The target is bacterial large ribosomal subunit protein uL30, a small component of the ribosome.

Target sequence: MTKVRIKQIRSAIDRSTKQKRTLQALGLRKINASVEHQLNDNIRGMIFRVSHLVEVEEISGTDGSETKAAGGQSVNAIAEEE

The site spans helical residues K18, D41, R44, I47, F48, R49, S51 and H52, strand residues V4, E55, V56 and E58, and loop residues T2, I9, L39 and N40. The binder is an antibody Fv.

Starting design: VH: DVQLQESGPSLVKPSQTLSLTCSVTGDSASSALWSWIRKFPGNRLEYMGYVIISSYAYYNPSLKSRISITRDTSKNQYYLDLNSVTTEDTATYYCANGPGDYWGQGTLVTVSA VL: DIVLTQSPATLSVTPGNSVSLSCRASQSIDDDLHWYQQKSHESPRLLIKAASTLESGIPSRFSGSGSGTDFTLSINSVETEDFGMYFCQQYDTEPITFGGGTKLEIK

Structure prediction before any mutation:
């Protein structure tokens, strides 16, 4: 499972209600706040919806080692297709 | 600012794989996802899909298992592979950051025998 | 799939006049709608985000309004550089879809 850190880099002021709710659902409440999530279809869709308000980075971990296996995660990308 | 540029063949034969590269320059750290979009003759736009980070992609169901979008972060490049093309895949292909914040210049790909 | 119907297909206007372009969604998409401009031989350019937020660097004569199913792009005092195609895009529900476009041309 790929884990990501999502950081809010732009203000939610004057943004749509849905974008604000998406940020809240991710656990982001203000600029520079960060949260960690396991990447799945719901989180992917949320990131898409607020993509201009956030930065996303892959998290290295002892079980995932995402930095050394980042290229190998394309299998997960294929798994999203029907 | 981010600048994107598509590269690849302008002519592909039916049944072959269309392979395109998007080269990104500028501050790529500011974007969460990278997209491929195409414009058919007659001004119809189709959102093909996107990739998040190096590992997660979304594909338009209309392209089913024919499409693959991948990323090489070390080269700041994104790739589109579209298998088993037909003349109906003739279009101008764009790469874009985000849902369409910045677009590349586009590259016309013609599928013809 | 969510269908976006843009009307009119072609809009002829004399520079200096104001126009409104319509985009109608087949189901509610809240305000998850972008507007793009594409001039001849150019790439699309984002004008309006989330139905009503003007993109940085876009002239203030452009504005967007609407939510739910009915959306409008307004251009106050059209200038000659504004002629071209205008597309709406929804990102509420996958697959992401575009409208068929409105061509803005000189009268």

The prefixes H: and L: mark its heavy and light chains, each numbered sequentially rather than by an antibody scheme; unprefixed residues are the target's. All structures and effects on binding here are computed, not measured. Each step modifies the current lead, initially the starting design, and is compared with it.

Step 1. What does H:S31P + H:A32P + H:P99Y do?

Prediction: The variant is more likely to bind, by the model, and becomes the current lead. In CDR-H3, H:P99 lay against F48, whereas the longer tyrosine reaches H52 in a shifted pose. In CDR-H1, H:P32 adds I47 to the alanine's contacts with S51 and V56, while position 31 stays uninvolved. Wider coverage of the helix may explain the gain, but no single replacement can be credited.

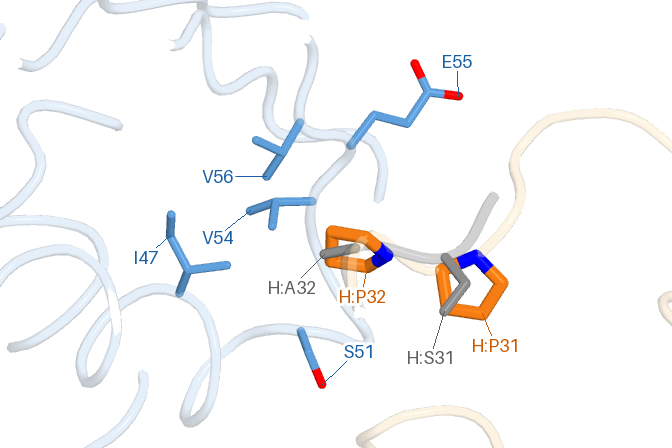
H:A32P and H:S31P near I47, S51 and V56, with old side chains gray, new ones orange and target residues blue. Only one of the repeated predictions is pictured each time, with dashes for its possible hydrogen bonds; the text follows the consensus of the predictions, so the two can differ.

Step 2. How does H:Y50D + H:I53A + H:Y56M fare?

Prediction: Binding is predicted to be much weaker, so the lead stands. All three sit in CDR-H2. H:Y50 hydrogen-bonded to R44 and rested on R44 and F48; aspartate offers only a salt bridge to R44. H:A53 still meets E58, while H:M56 lies along L39, N40, D41 and R44 without the tyrosine's hydrogen bonds to D41. An added charge pair apparently cannot make up for the combined losses.

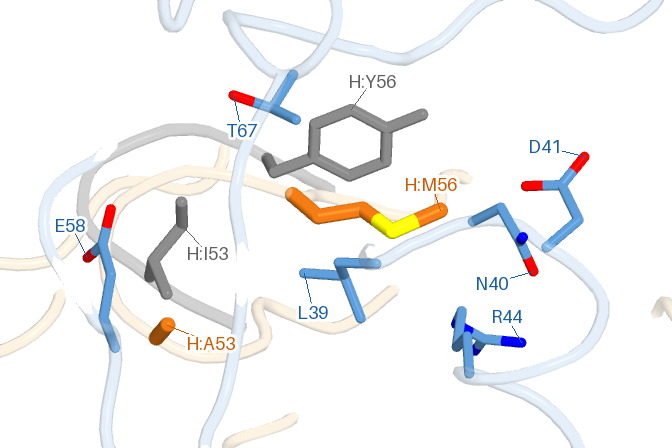
H:Y56M and H:I53A near L39, D41, R44 and E58, with the old binder overlaid on the new pose.

Step 3. What follows from H:A29S + H:P32A?

Prediction: The calculation favors this pair, which is carried forward as the current lead. Position 29 in CDR-H1 only grazes I9 and E55, before and after. Restoring H:A32 gives up I47 and S51 and keeps V56, but the binder shifts so that H:P31 settles on S51 and H52, and H:Y56 hydrogen-bonds to the N40 backbone. Removing one of two adjacent prolines may let the loop seat better.

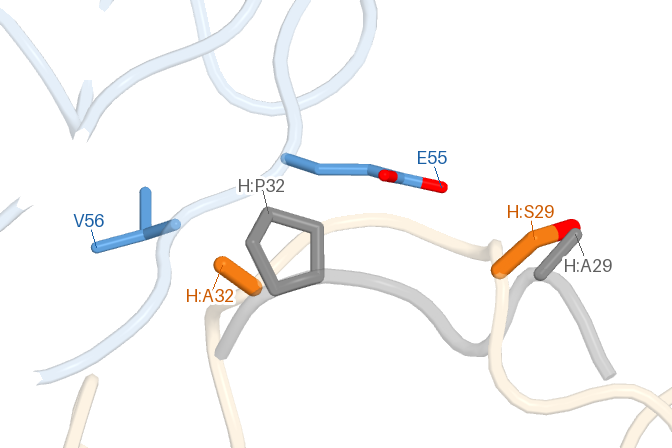
H:P32A and H:A29S beside E55 and V56, with the old binder overlaid on the new pose.

Step 4. What is the effect of H:A32P + H:S54E?

Prediction: The pair is predicted to destabilize the complex and is dropped. H:P32 regains S51, but H:P31 comes away from S51 and H52. In CDR-H2, H:S54 donated a hydrogen bond to E58, which a charged glutamate cannot do, and H:E54 finds no lasting partner. Either change could be responsible on this evidence.

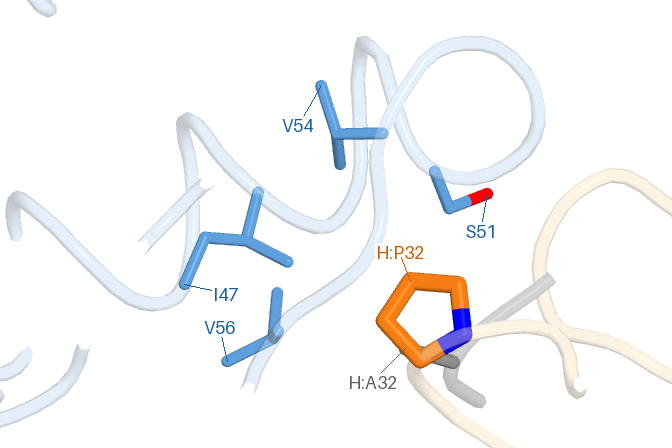
H:A32P beside I47, S51 and V56.

Step 5. How does the model treat H:Y56F + L:Y91S + L:E94D?

Prediction: It finds the variant far less likely to bind, and the lead is unchanged. Lacking a hydroxyl, H:F56 keeps L39 and R44 but loses the hydrogen bonds to the N40 and D41 backbone. In CDR-L3, position 91 only brushes F48 either way, and L:D94 retains the R44 salt bridge and F48 contact. The pose moves, perhaps to accommodate the shorter acid, and H:P31 leaves S51.

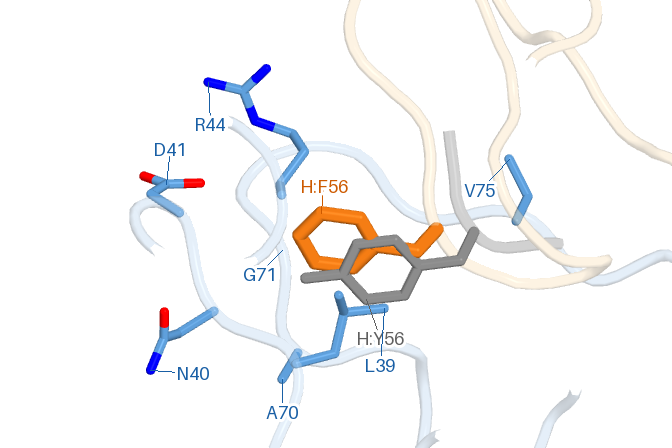
H:Y56F near L39, N40, D41 and R44, with the old binder overlaid on the new pose.

Step 6. What happens with H:S54E + L:D31T?

Prediction: The pair is predicted to be about neutral, and the lead stays. Position 54 again loses its hydrogen bond to E58, while H:S29 gains one to E55. Position 31 of CDR-L1 has no stable contact with either side chain. The E58 bond thus looks dispensable, which points to H:A32P as the likelier cost in step 4.

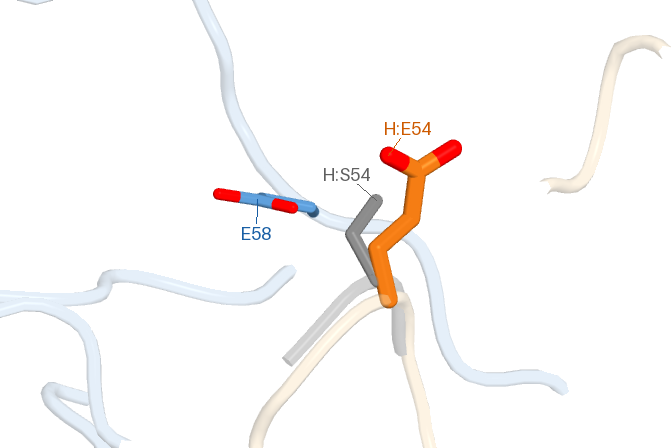
H:S54E beside E58.

Step 7. What does H:Y50N + H:I53V + H:S55H bring?

Prediction: The calculation strongly disfavors it, so it is set aside. H:N50 scarcely reaches R44 and F48 and lacks the tyrosine's hydrogen bond. H:I53 nestled against T2, V4, L39 and E58, whereas the shorter valine only skims that surface. Position 55 makes no lasting contact before or after. Shrinking two close-fitting side chains probably loosens CDR-H2.

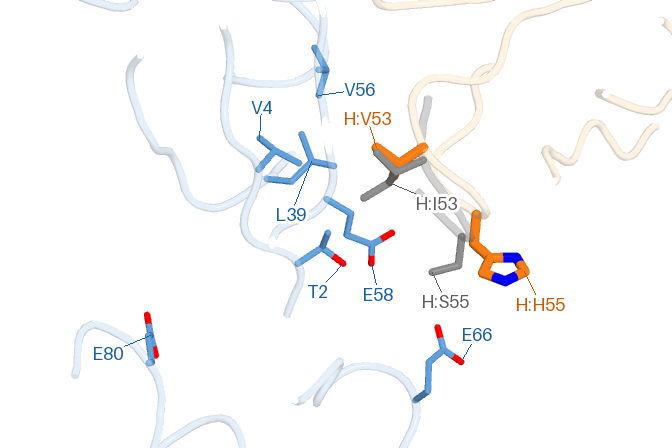
H:I53V and H:S55H near T2, V4, L39, V56 and E58.

Step 8. Where does H:Y56L + L:D92S leave the design?

Prediction: Predicted binding is essentially unchanged, and the lead is retained. H:L56 keeps L39 and R44 without the backbone hydrogen bonds to N40 and D41. In CDR-L3, L:S92 loses the K18 salt bridge but preserves the backbone hydrogen bond to R49. Neither lost interaction seems essential, so the missing hydroxyl alone is a poor explanation for step 5.

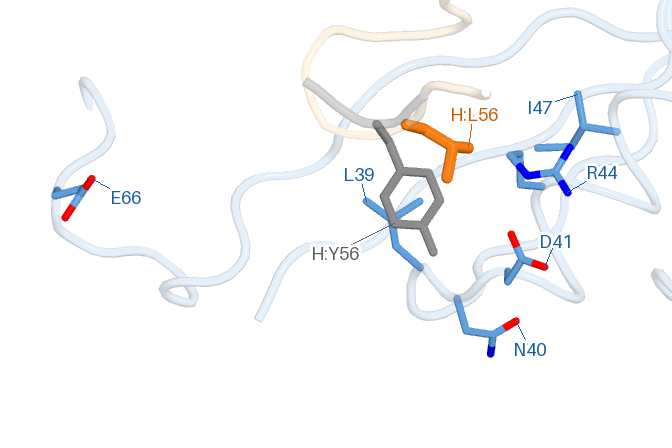
H:Y56L near L39, N40, D41 and R44.

Step 9. What comes of H:P31I + H:Y50H + L:D30G?

Prediction: The set is predicted to be highly deleterious and is not kept. H:I31 abandons the proline's place on S51 and H52, and L:G30 in CDR-L1 removes a salt bridge to K18. H:H50 reproduces the tyrosine's hydrogen bond to R44 and its contact with R44 and F48. The visible losses lie at the other two positions, although the pose shifts and the smaller ring may contribute.

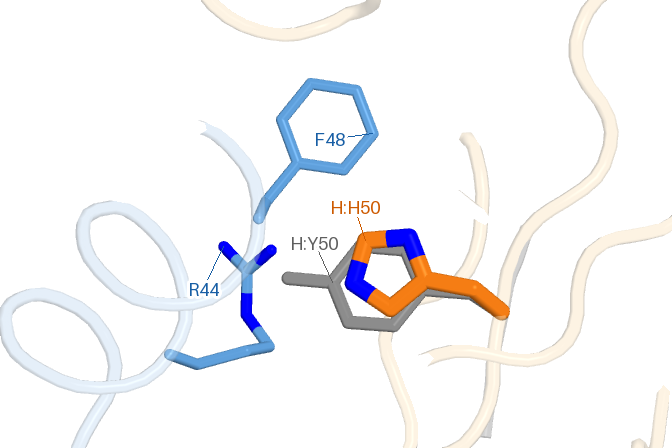
H:Y50H beside R44 and F48, with the old binder overlaid on the new pose.

Step 10. How does H:I52V + H:Y99F compare?

Prediction: Modelled binding is much weaker, leaving the lead in place. H:I52 in CDR-H2 pressed against the nonpolar L39 and I47; valine, one carbon smaller, only grazes I47 and V56. H:F99 touches F48, R49 and H52 but lacks the tyrosine's hydrogen bond to the F48 backbone. Both replacements are conservative, suggesting that at least one position needs a precise fit.

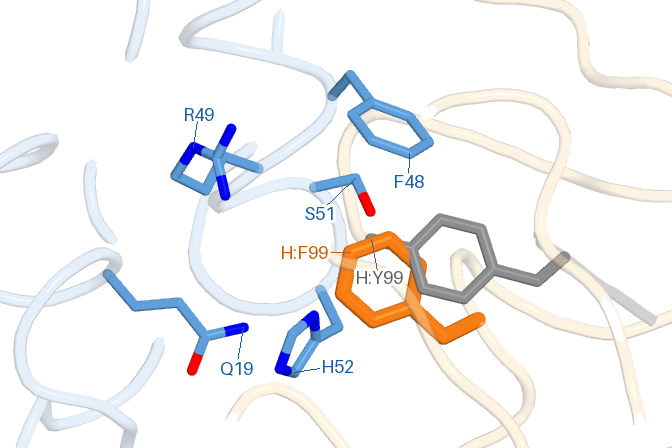
H:Y99F among F48, R49, S51 and H52.

Step 11. What does the calculation make of H:I53F + H:Y56N?

Prediction: It heavily disfavors the pair, and the lead holds. H:F53 keeps V4 and E58 but trades T2 and L39 for V56 and E57. H:N56 stays on L39 and R44 and hydrogen-bonds to R44 instead of the N40 and D41 backbone. The binder shifts, breaking the hydrogen bonds from H:S54 to E58 and H:D101 to H52. The ring at 53 may fit poorly, or position 56 may need a nonpolar surface.

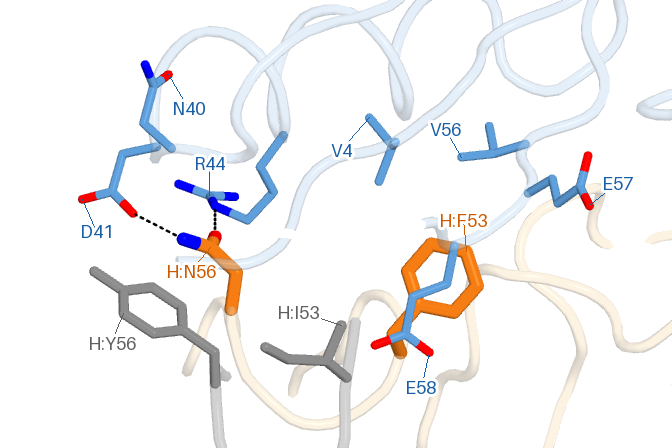
H:I53F and H:Y56N near V4, R44, V56 and E58, with the old binder overlaid on the new pose.

Step 12. What results from H:S55Q + H:Y99F + L:E94I?

Prediction: By the model, this variant is much less likely to bind, and it is discarded. It cannot be placed reliably on the target, so its contacts are unknown. H:S55 had no regular partner, but the other replacements remove the hydroxyl that can reach the F48 backbone and the charge that paired with R44. Those are plausible causes.

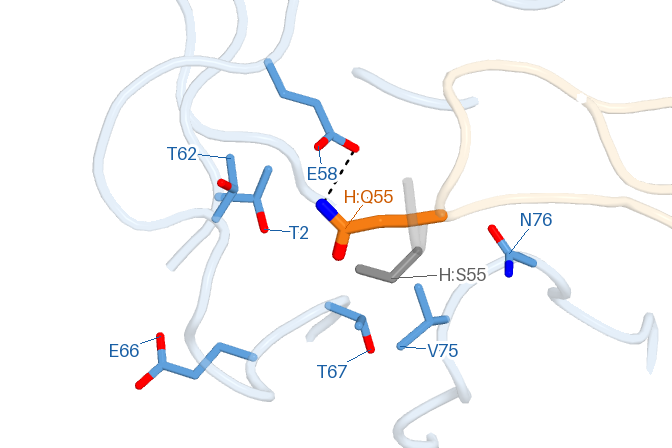
H:S55Q with T2, E58 and E66.

Step 13. What is the outcome of L:D30G + L:D92H + L:E94Q?

Prediction: These replacements are predicted to destabilize the complex severely, so the lead remains. Positions 30 and 92 lose their salt bridges to K18, and 92 also loses its backbone bond to R49. L:Q94 still rests on F48 but no longer pairs with R44. Losing the acid at 92 was tolerated in step 8; stripping several probably leaves this basic surface poorly matched.

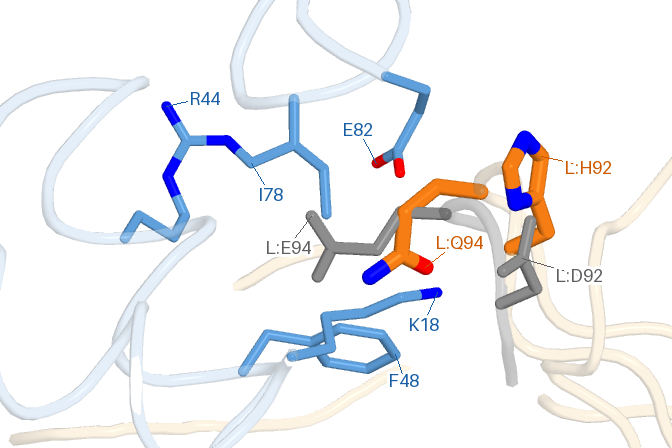
L:E94Q and L:D92H near K18, R44 and F48.

Step 14. How does H:I52A + H:Y58L perform?

Prediction: Predicted binding is far weaker, and the pair is not adopted. No trustworthy pose emerges, so only the old contacts offer clues. Alanine is probably too short to replace H:I52 on L39 and I47, and leucine lacks the flat ring that H:Y58, also in CDR-H2, laid against R44.

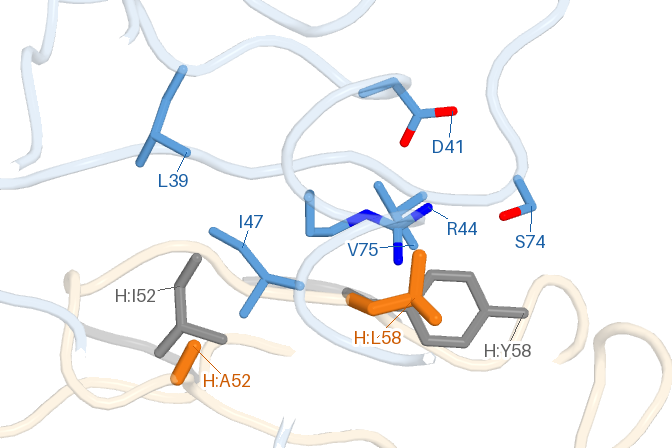
H:I52A and H:Y58L near L39, R44 and I47, with the variant overlaid on the earlier design's pose.

Step 15. What does H:I53Y + H:Y59L change?

Prediction: The pair is predicted to be strongly deleterious, and the lead is kept. H:Y53 lies on E57 and E58, giving up the isoleucine's contacts with T2, V4 and L39, and H:I52 also leaves L39. Neighboring the contact residues of CDR-H2, position 59 has no steady target partner in either form. A misfit at 53 is the simpler reading, though an effect of 59 on loop shape is possible.

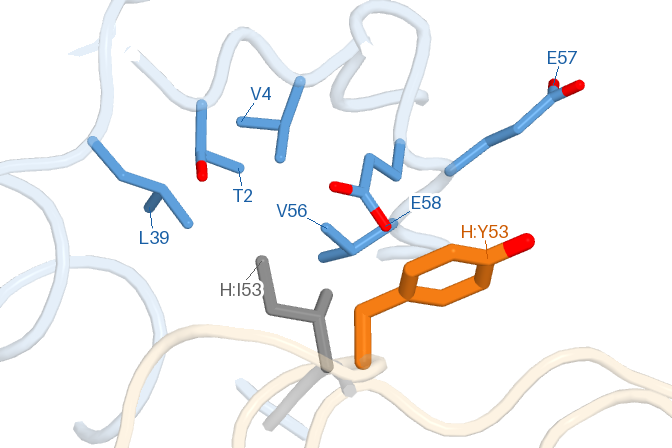
H:I53Y near T2, V4, L39, E57 and E58.

Step 16. What effect does H:S55N + H:Y58N have?

Prediction: The calculation disfavors the pair, and it is not carried forward. Position 55 remains unengaged, and H:N58 touches R44 as the tyrosine did. The contacts do not explain the decline, though a small amide may cover arginine less well than a ring.

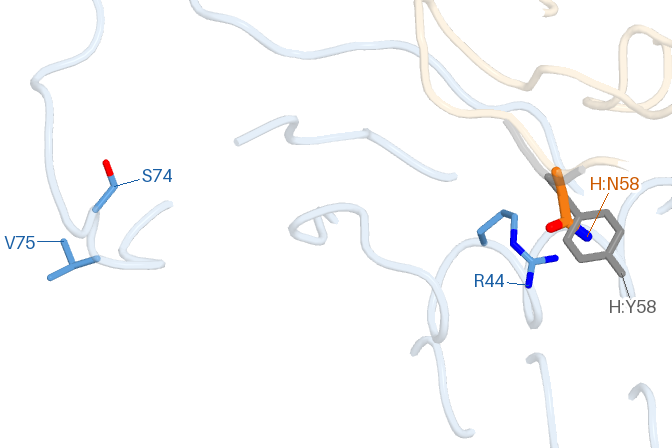
H:Y58N beside R44.

The best design overall comes from step 3 and differs from the start by H:A29S + H:S31P + H:P99Y. It is predicted to bind much more strongly than the starting design, with a confidently modelled interface.

Final design: VH: DVQLQESGPSLVKPSQTLSLTCSVTGDSSSPALWSWIRKFPGNRLEYMGYVIISSYAYYNPSLKSRISITRDTSKNQYYLDLNSVTTEDTATYYCANGYGDYWGQGTLVTVSA VL: DIVLTQSPATLSVTPGNSVSLSCRASQSIDDDLHWYQQKSHESPRLLIKAASTLESGIPSRFSGSGSGTDFTLSINSVETEDFGMYFCQQYDTEPITFGGGTKLEIK

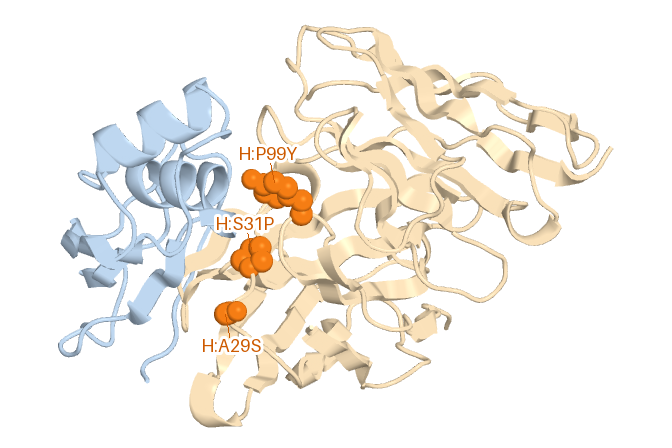
The whole final complex, with the target pale blue, the binder pale orange and side chains that differ from the start as orange spheres.

Because replacements always came in groups, the preferences at single positions are inferences. The predictions favor a binder that covers the helix from R44 to H52, with H:Y50 on R44 and F48, H:Y58 on R44, and H:Y99 on F48 and H52, hydrogen-bonded to the F48 backbone. H:L33 and L:I96 add nonpolar contact with F48, and H:P31 sits on S51 and H52, best followed by alanine.

Beside the helix, they favor isoleucine at H:52 for L39 and I47, and at H:53 for T2, V4, L39 and E58. The basic residues call for acids: L:E94 for R44, and L:D30 and L:D32 for K18. There is some latitude at H:54, L:31 and L:92, and H:56 accepts leucine as well as tyrosine.

The predictions argue against shrinking either isoleucine, putting an aromatic ring at H:53, replacing the tyrosines at H:50, H:58 or H:99, adding a second proline at H:32, and removing several light-chain acids together.